Designing a nanobody against phosphomevalonate dehydratase

The target is the small subunit of an archaeal phosphomevalonate dehydratase: MKHIQLKGRTISKGQVEGEAIVSHKPISFLGGVNDDGIIIDKENELYGKSIKDKIFVFPTGKGSTVGSYVIYALAKKGILKGIINSQCEVIVATGAILGKIPLVDNIDISKINNGDRVIINGDNGTIKLFKEE

The starting nanobody, numbered sequentially along its chain: QVQLVESGGGLVQAGGSLRLSCAASGSISSLNTMGWYRQAPGKERELVAAIDTNGATLYADSVKGRFTISRDNAKNTVYLQMNSLKPEDTAVYYCNFIDHRYIGGRLYVDEYWGKGTPVTVSS

Predicted starting complex, target first:
Amino acid sequence: MKHIQLKGRTISKGQVEGEAIVSHKPISFLGGVNDDGIIIDKENELYGKSIKDKIFVFPTGKGSTVGSYVIYALAKKGILKGIINSQCEVIVATGAILGKIPLVDNIDISKINNGDRVIINGDNGTIKLFKEE
Amino acid sequence: QVQLVESGGGLVQAGGSLRLSCAASGSISSLNTMGWYRQAPGKERELVAAIDTNGATLYADSVKGRFTISRDNAKNTVYLQMNSLKPEDTAVYYCNFIDHRYIGGRLYVDEYWGKGTPVTVSS
Repeated sequence: MKHIQLKGRTISKGQVEGEAIVSHKPISFLGGVNDDGIIIDKENELYGKSIKDKIFVFPTGKGSTVGSYVIYALAKKGILKGIINSQCEVIVATGAILGKIPLVDNIDISKINNGDRVIINGDNGTIKLFKEE
Repeated sequence: QVQLVESGGGLVQAGGSLRLSCAASGSISSLNTMGWYRQAPGKERELVAAIDTNGATLYADSVKGRFTISRDNAKNTVYLQMNSLKPEDTAVYYCNFIDHRYIGGRLYVDEYWGKGTPVTVSS
């Protein structure tokens, strides 16, 4: 098993490990993700898939800051474990900080594929990414 | 520092209406989000509704179509119009205020809660 370390910026502290689920499109948590962690945006390539127990990887958030409340609710339910962004914006940052979800941004997310095992170290801003040999 | 003052709670019969208000004062940034949570005895606090400065809203499924959140940005005041009230709506209602501040390019997030206003819906 091969691994790669990526260095980014800590937005929300903490460490978490999980399987990556990757969207290449911006995510609106208001209207794009339901209470069970299912992607409900029909224009997203992940439509109908669950983020539960995954590390959610996407370029950036969009939409309304009320989406921070959705992120917080998903965190309290244990559905959303960790986030990796290309560039984090205020909606996702707020939800992750309040929900205590580890989040690192300034990551080239093109290096992360669906199903990759990843470790977020939000205490030093690093991502360990495991690839199958 | 932000202070929140809630009002408008009380006792109402099922099918009735109440309007809650929450005024935020103090050092308030231009980017903020306001909302209402509620907590019934023996239950966890749950989100009821939220609204941003641009008027985008979120509602809990249990109140959709019956409750309306609105805000007055000039007064930094959020309102919850509660119609068609049911005994299941009985709870203490808490105002929530999230303020986003940039200091030296770094984002700081401050969360504030009101003291709560009781609502009782009798059958």

Every structure and binding outcome here is a computed prediction, and none has been measured.

The first mutant changes I to F at position 98 in CDR3, where isoleucine rests against target Y69 and L98. True or false: this strengthens predicted binding.

Result: True, and it becomes the working design. F98 also reaches target S68 and Y72, so broader coverage may help, although binder H100 loses its hydrogen bond to target T94.

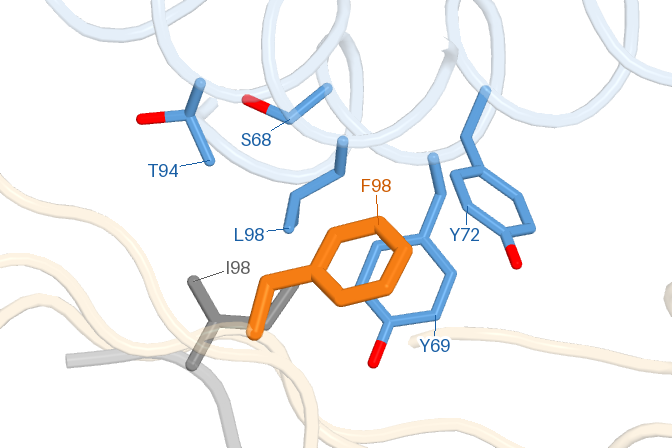
I to F at position 98 near target Y69, Y72 and L98, with the old side chain gray, the new one orange and target residues blue. In every panel, a dashed line is a polar contact in that particular model; the text goes by what most predictions agree on, which may be fewer bonds.

Two CDR3 residues touching target V90 change next: H to V at position 100 and L to Y at position 107. Say whether this raises predicted binding.

Result: It does, and both are kept. V100 touches target V90 and T94, while Y107 spreads across I11, E89, V90 and A93. Binder Y102 and the G105 backbone gain hydrogen bonds to target R9. The loop probably fits this largely nonpolar patch better, though neither substitution can take sole credit.

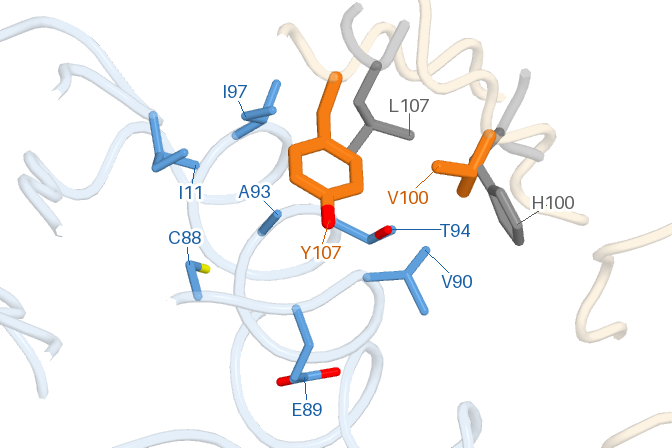
V100 and Y107 beside target I11, E89, V90, A93 and T94.

Compared with the working design, does predicted binding improve with N to Q at position 54 and F back to I at position 98? N54, in CDR2, has no stable contact, while F98 now touches target Y69 and L98.

Result: Yes, and both carry forward. I98 touches the same two residues and Q54 makes no lasting contact, so the contacts leave the gain unexplained.

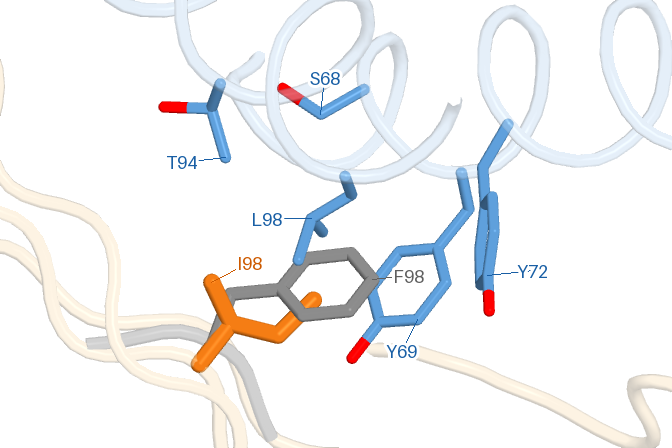
F to I at position 98 near target Y69 and L98.

CDR3 residue E111 lies against target L98. After E to Q at position 111, is binding predicted to be tighter or weaker?

Result: Apparently neither, so E111 stays. Glutamine keeps the contact, suggesting that the charge matters little.

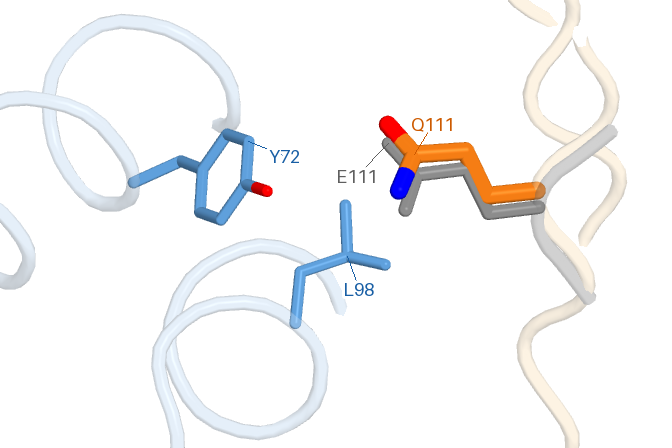
E to Q at position 111 near target Y72 and L98.

In CDR2, D52 hydrogen-bonds to target S64 and touches V66; in CDR3, the G105 backbone bonds to target R9. With D to Y at position 52 and G to S at position 105, does the modelled grip change?

Result: Yes, it weakens greatly, and both are dropped. S105 keeps the backbone bond, but Y52 trades aspartate's contacts for packing on target T65, and binder T33 loses its bond to T65. Disruption of these polar contacts is the likelier cause.

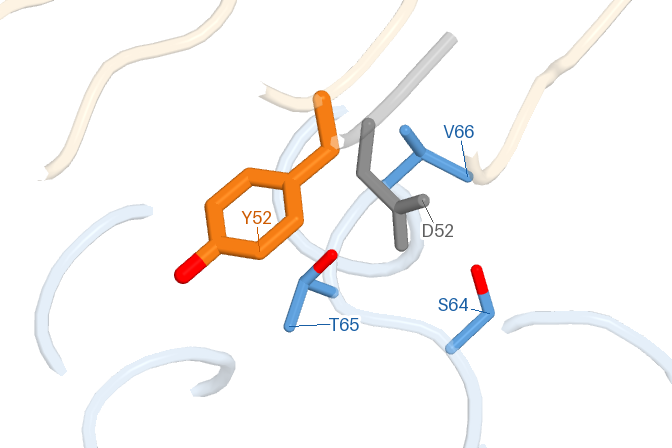
D to Y at position 52 beside target S64, T65 and V66.

CDR1 residue T33 hydrogen-bonds to target T65 and touches V66 and Y69. True or false: T to H at position 33 strengthens predicted binding.

Result: False; it is essentially unchanged, and T33 stays. Histidine bonds to target T65, including its backbone, and still touches Y69 but leaves V66. The gains and losses may cancel.

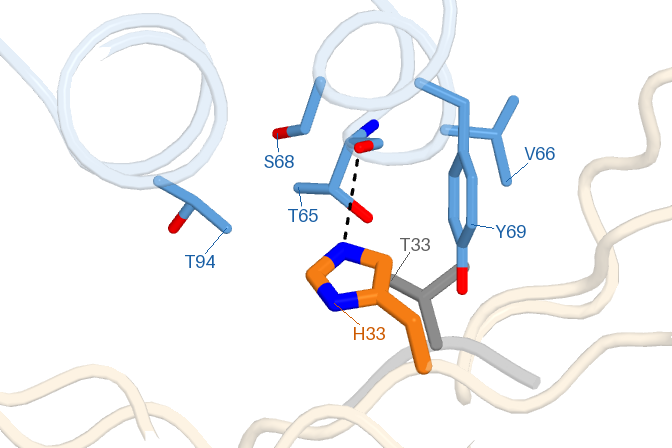
T to H at position 33 near target T65, V66 and Y69.

Binder Y102 hydrogen-bonds to target R9, and binder E111 touches target L98. Say whether Y to N at position 102 with E to T at position 111 raises predicted binding.

Result: It lowers it, so neither is kept. N102 has no stable contact, and T111 only grazes target L98. Both shorter side chains seem to lack reach, and either could be responsible.

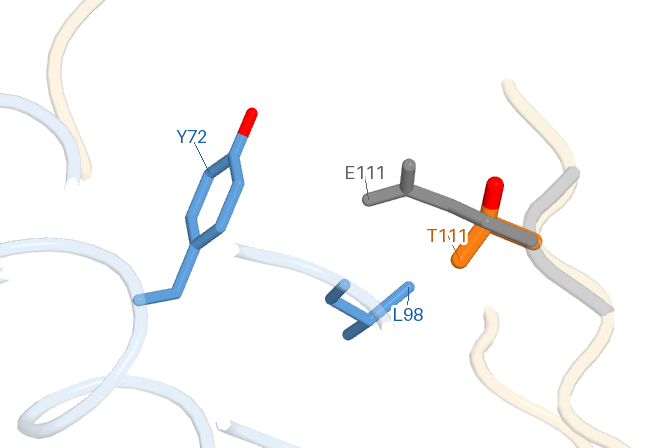
E to T at position 111 near target Y72 and L98.

In CDR2, D52 bonds to target S64, while A56 only brushes S64 and V66. Do D to L at position 52 and A to D at position 56 improve predicted binding over the working design?

Result: No, it declines sharply, and both are discarded. L52 packs against target T65 and V66, and D56 takes over the S64 bond. However, binder T33 loses its bond to target T65, and framework residues Y37 and L47 leave target Y69. Relocating the aspartate apparently cannot preserve the fit.

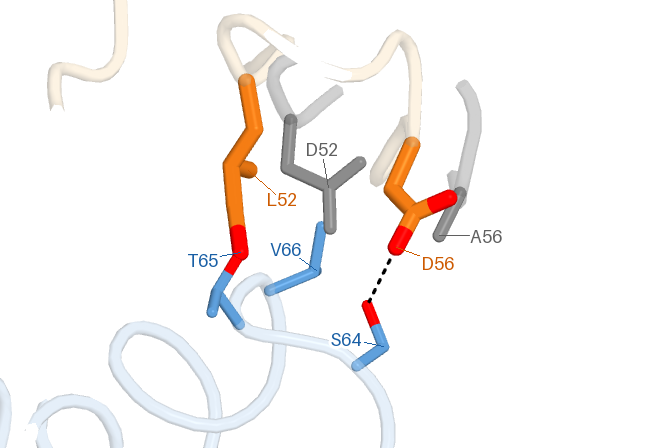
L52 and D56 beside target S64, T65 and V66.

Binder Y107 covers target I11, E89, V90 and A93, and D52 holds target S64. After D to H at position 52 and Y to L at position 107, is predicted binding tighter or weaker?

Result: Far weaker, and the working design stands. The model finds no reliable placement for this mutant. Two contact sites are altered together, so their effects cannot be separated.

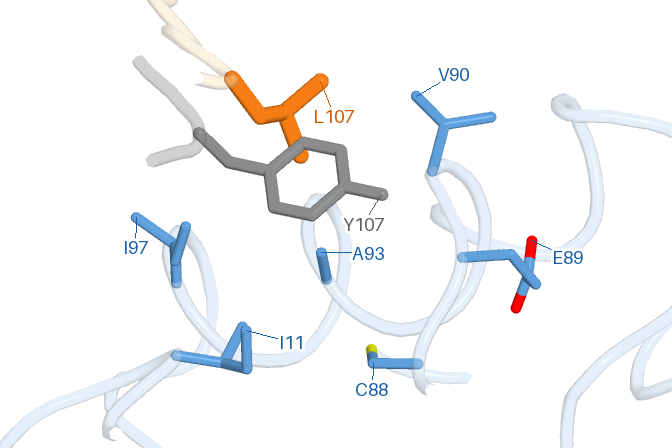
Y to L at position 107, overlaid on the working design's pose near target I11, E89, V90 and A93.

If we swap in A to L at position 56, at the fringe of target S64 and V66, and Y to G at position 107, over target I11 and V90, does the modelled hold change?

Result: Yes, it loosens greatly, and neither is retained. The binding pose is uncertain. Glycine removes a broad packing surface and adds flexibility, a plausible cause, though L56 may contribute.

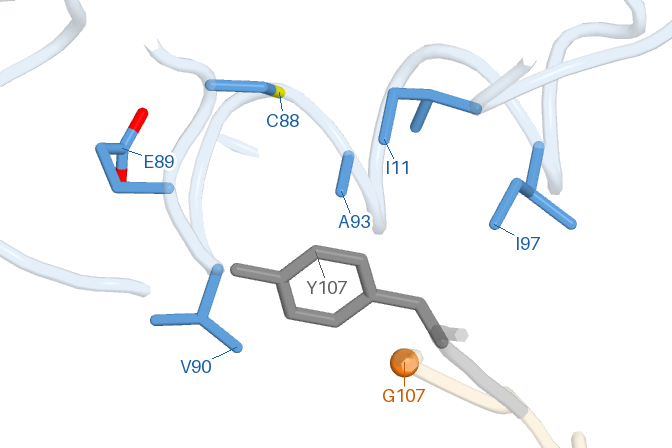
Y to G at position 107, overlaid on the working design's pose near target I11, V90 and A93.

In CDR3, N96 hydrogen-bonds to target Y69, and I98 touches target Y69 and L98. True or false: N to G at position 96 with I to V at position 98 strengthens predicted binding.

Result: False; it weakens, and both are set aside. V98 keeps both partners, but G96 makes no stable contact. The missing bond may explain the decline, though valine's smaller size could also matter.

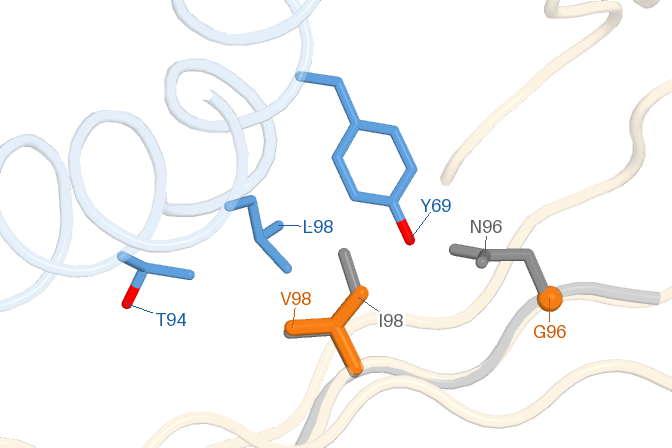
G96 and V98 near target Y69, T94 and L98.

Say whether D to M at position 52 alone, replacing the binder residue that bonds to target S64 and touches V66, raises predicted binding.

Result: It lowers it greatly, so D52 stays. No dependable pose emerges. This single substitution shows that losing the aspartate can suffice, and all four replacements fit a need for a short, strong hydrogen-bond acceptor here.

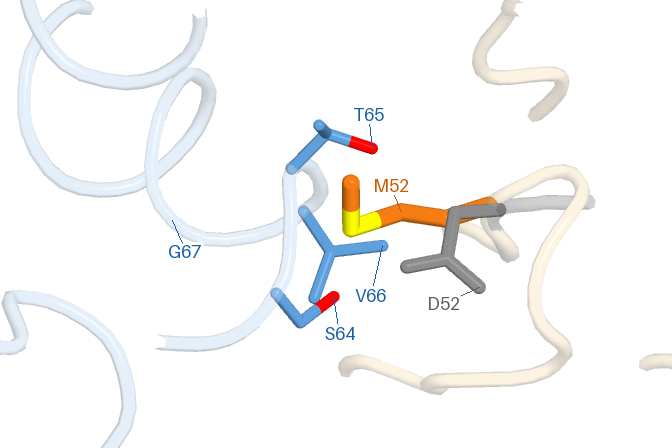
D to M at position 52, overlaid on the working design's pose near target S64, T65 and V66.

Binder G105 bonds to target R9 through its backbone. Compared with the working design, does G to F at position 105 improve predicted binding?

Result: No, it is on a par, and G105 remains. The bond survives, as it does with serine, probably because it needs no particular side chain.

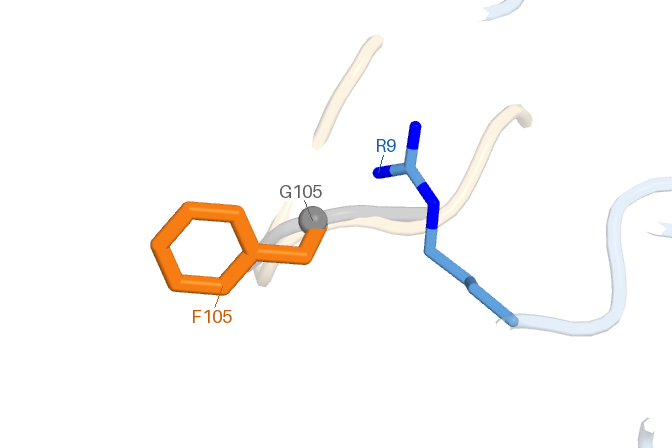
G to F at position 105 beside target R9.

After Y to E at position 107 alone, replacing the ring against target I11, E89, V90 and A93, is predicted binding tighter or weaker?

Result: Much weaker, so Y107 stays. The model cannot place the binder with confidence. Glutamate likely suits this nonpolar patch poorly and may repel target E89. Together with the leucine and glycine mutants, this suggests that a large aromatic side chain matters.

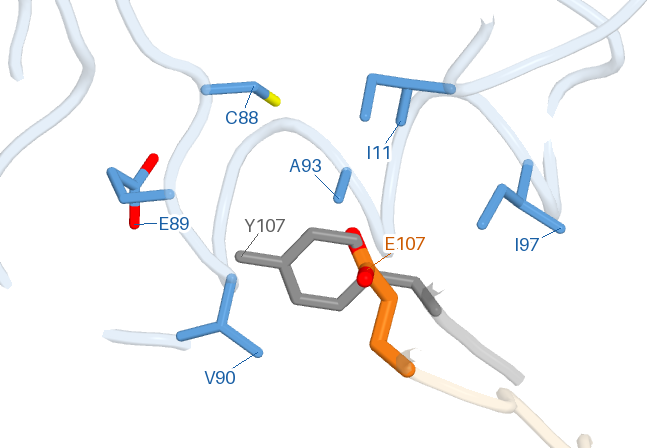
Y to E at position 107 near target I11, E89, V90 and A93.

CDR2 residue A50 touches target Y69, and binder Y102 bonds to target R9. With A to L at position 50 and Y to F at position 102, does the modelled grip change?

Result: Yes, it weakens, and neither is adopted. L50 adds target V66, but binder T33 loses contact with target Y69 and N96 loses its bond there, perhaps through crowding. F102, lacking the hydroxyl, only skims target R9. Either change could account for the loss.

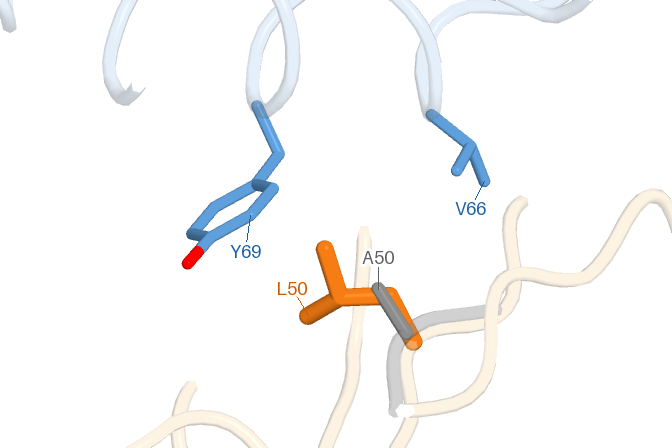
A to L at position 50 near target V66 and Y69.

The best design is the third mutant, predicted to bind far better than the start, with a confidently modelled interface. Its net substitutions are N to Q at position 54, H to V at position 100 and L to Y at position 107.

Its sequence: QVQLVESGGGLVQAGGSLRLSCAASGSISSLNTMGWYRQAPGKERELVAAIDTQGATLYADSVKGRFTISRDNAKNTVYLQMNSLKPEDTAVYYCNFIDVRYIGGRYYVDEYWGKGTPVTVSS

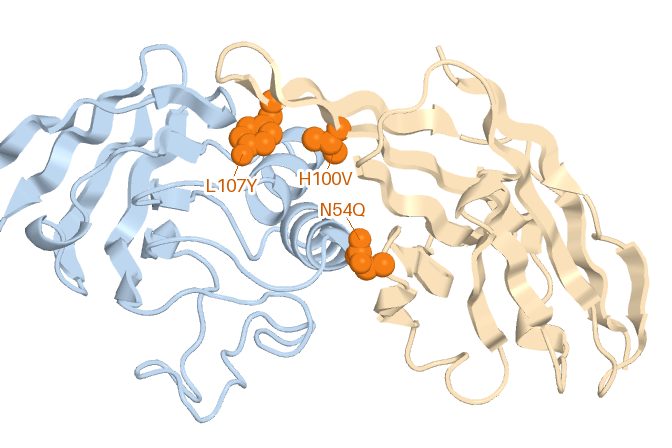
The final complex, with the target pale blue, the binder pale orange and side chains that differ from the start as orange spheres.

The predictions most clearly favor two binder residues: a short polar D52 bonding to target S64, and an aromatic Y107 covering target I11, E89, V90 and A93. Nonpolar I98, V100 and V109 pack along target Y69, V90, T94, I97 and L98. Paired substitutions more tentatively favor a small residue at binder position 50, N96 bonding to target Y69, and the Y102 hydroxyl reaching target R9. The binder tolerates histidine at 33, phenylalanine at 105 and glutamine at 111 without predicted gain. The models argue against bulky or nonpolar replacements at 52, an acidic or smaller residue at 107, and shortening side chains that reach the target.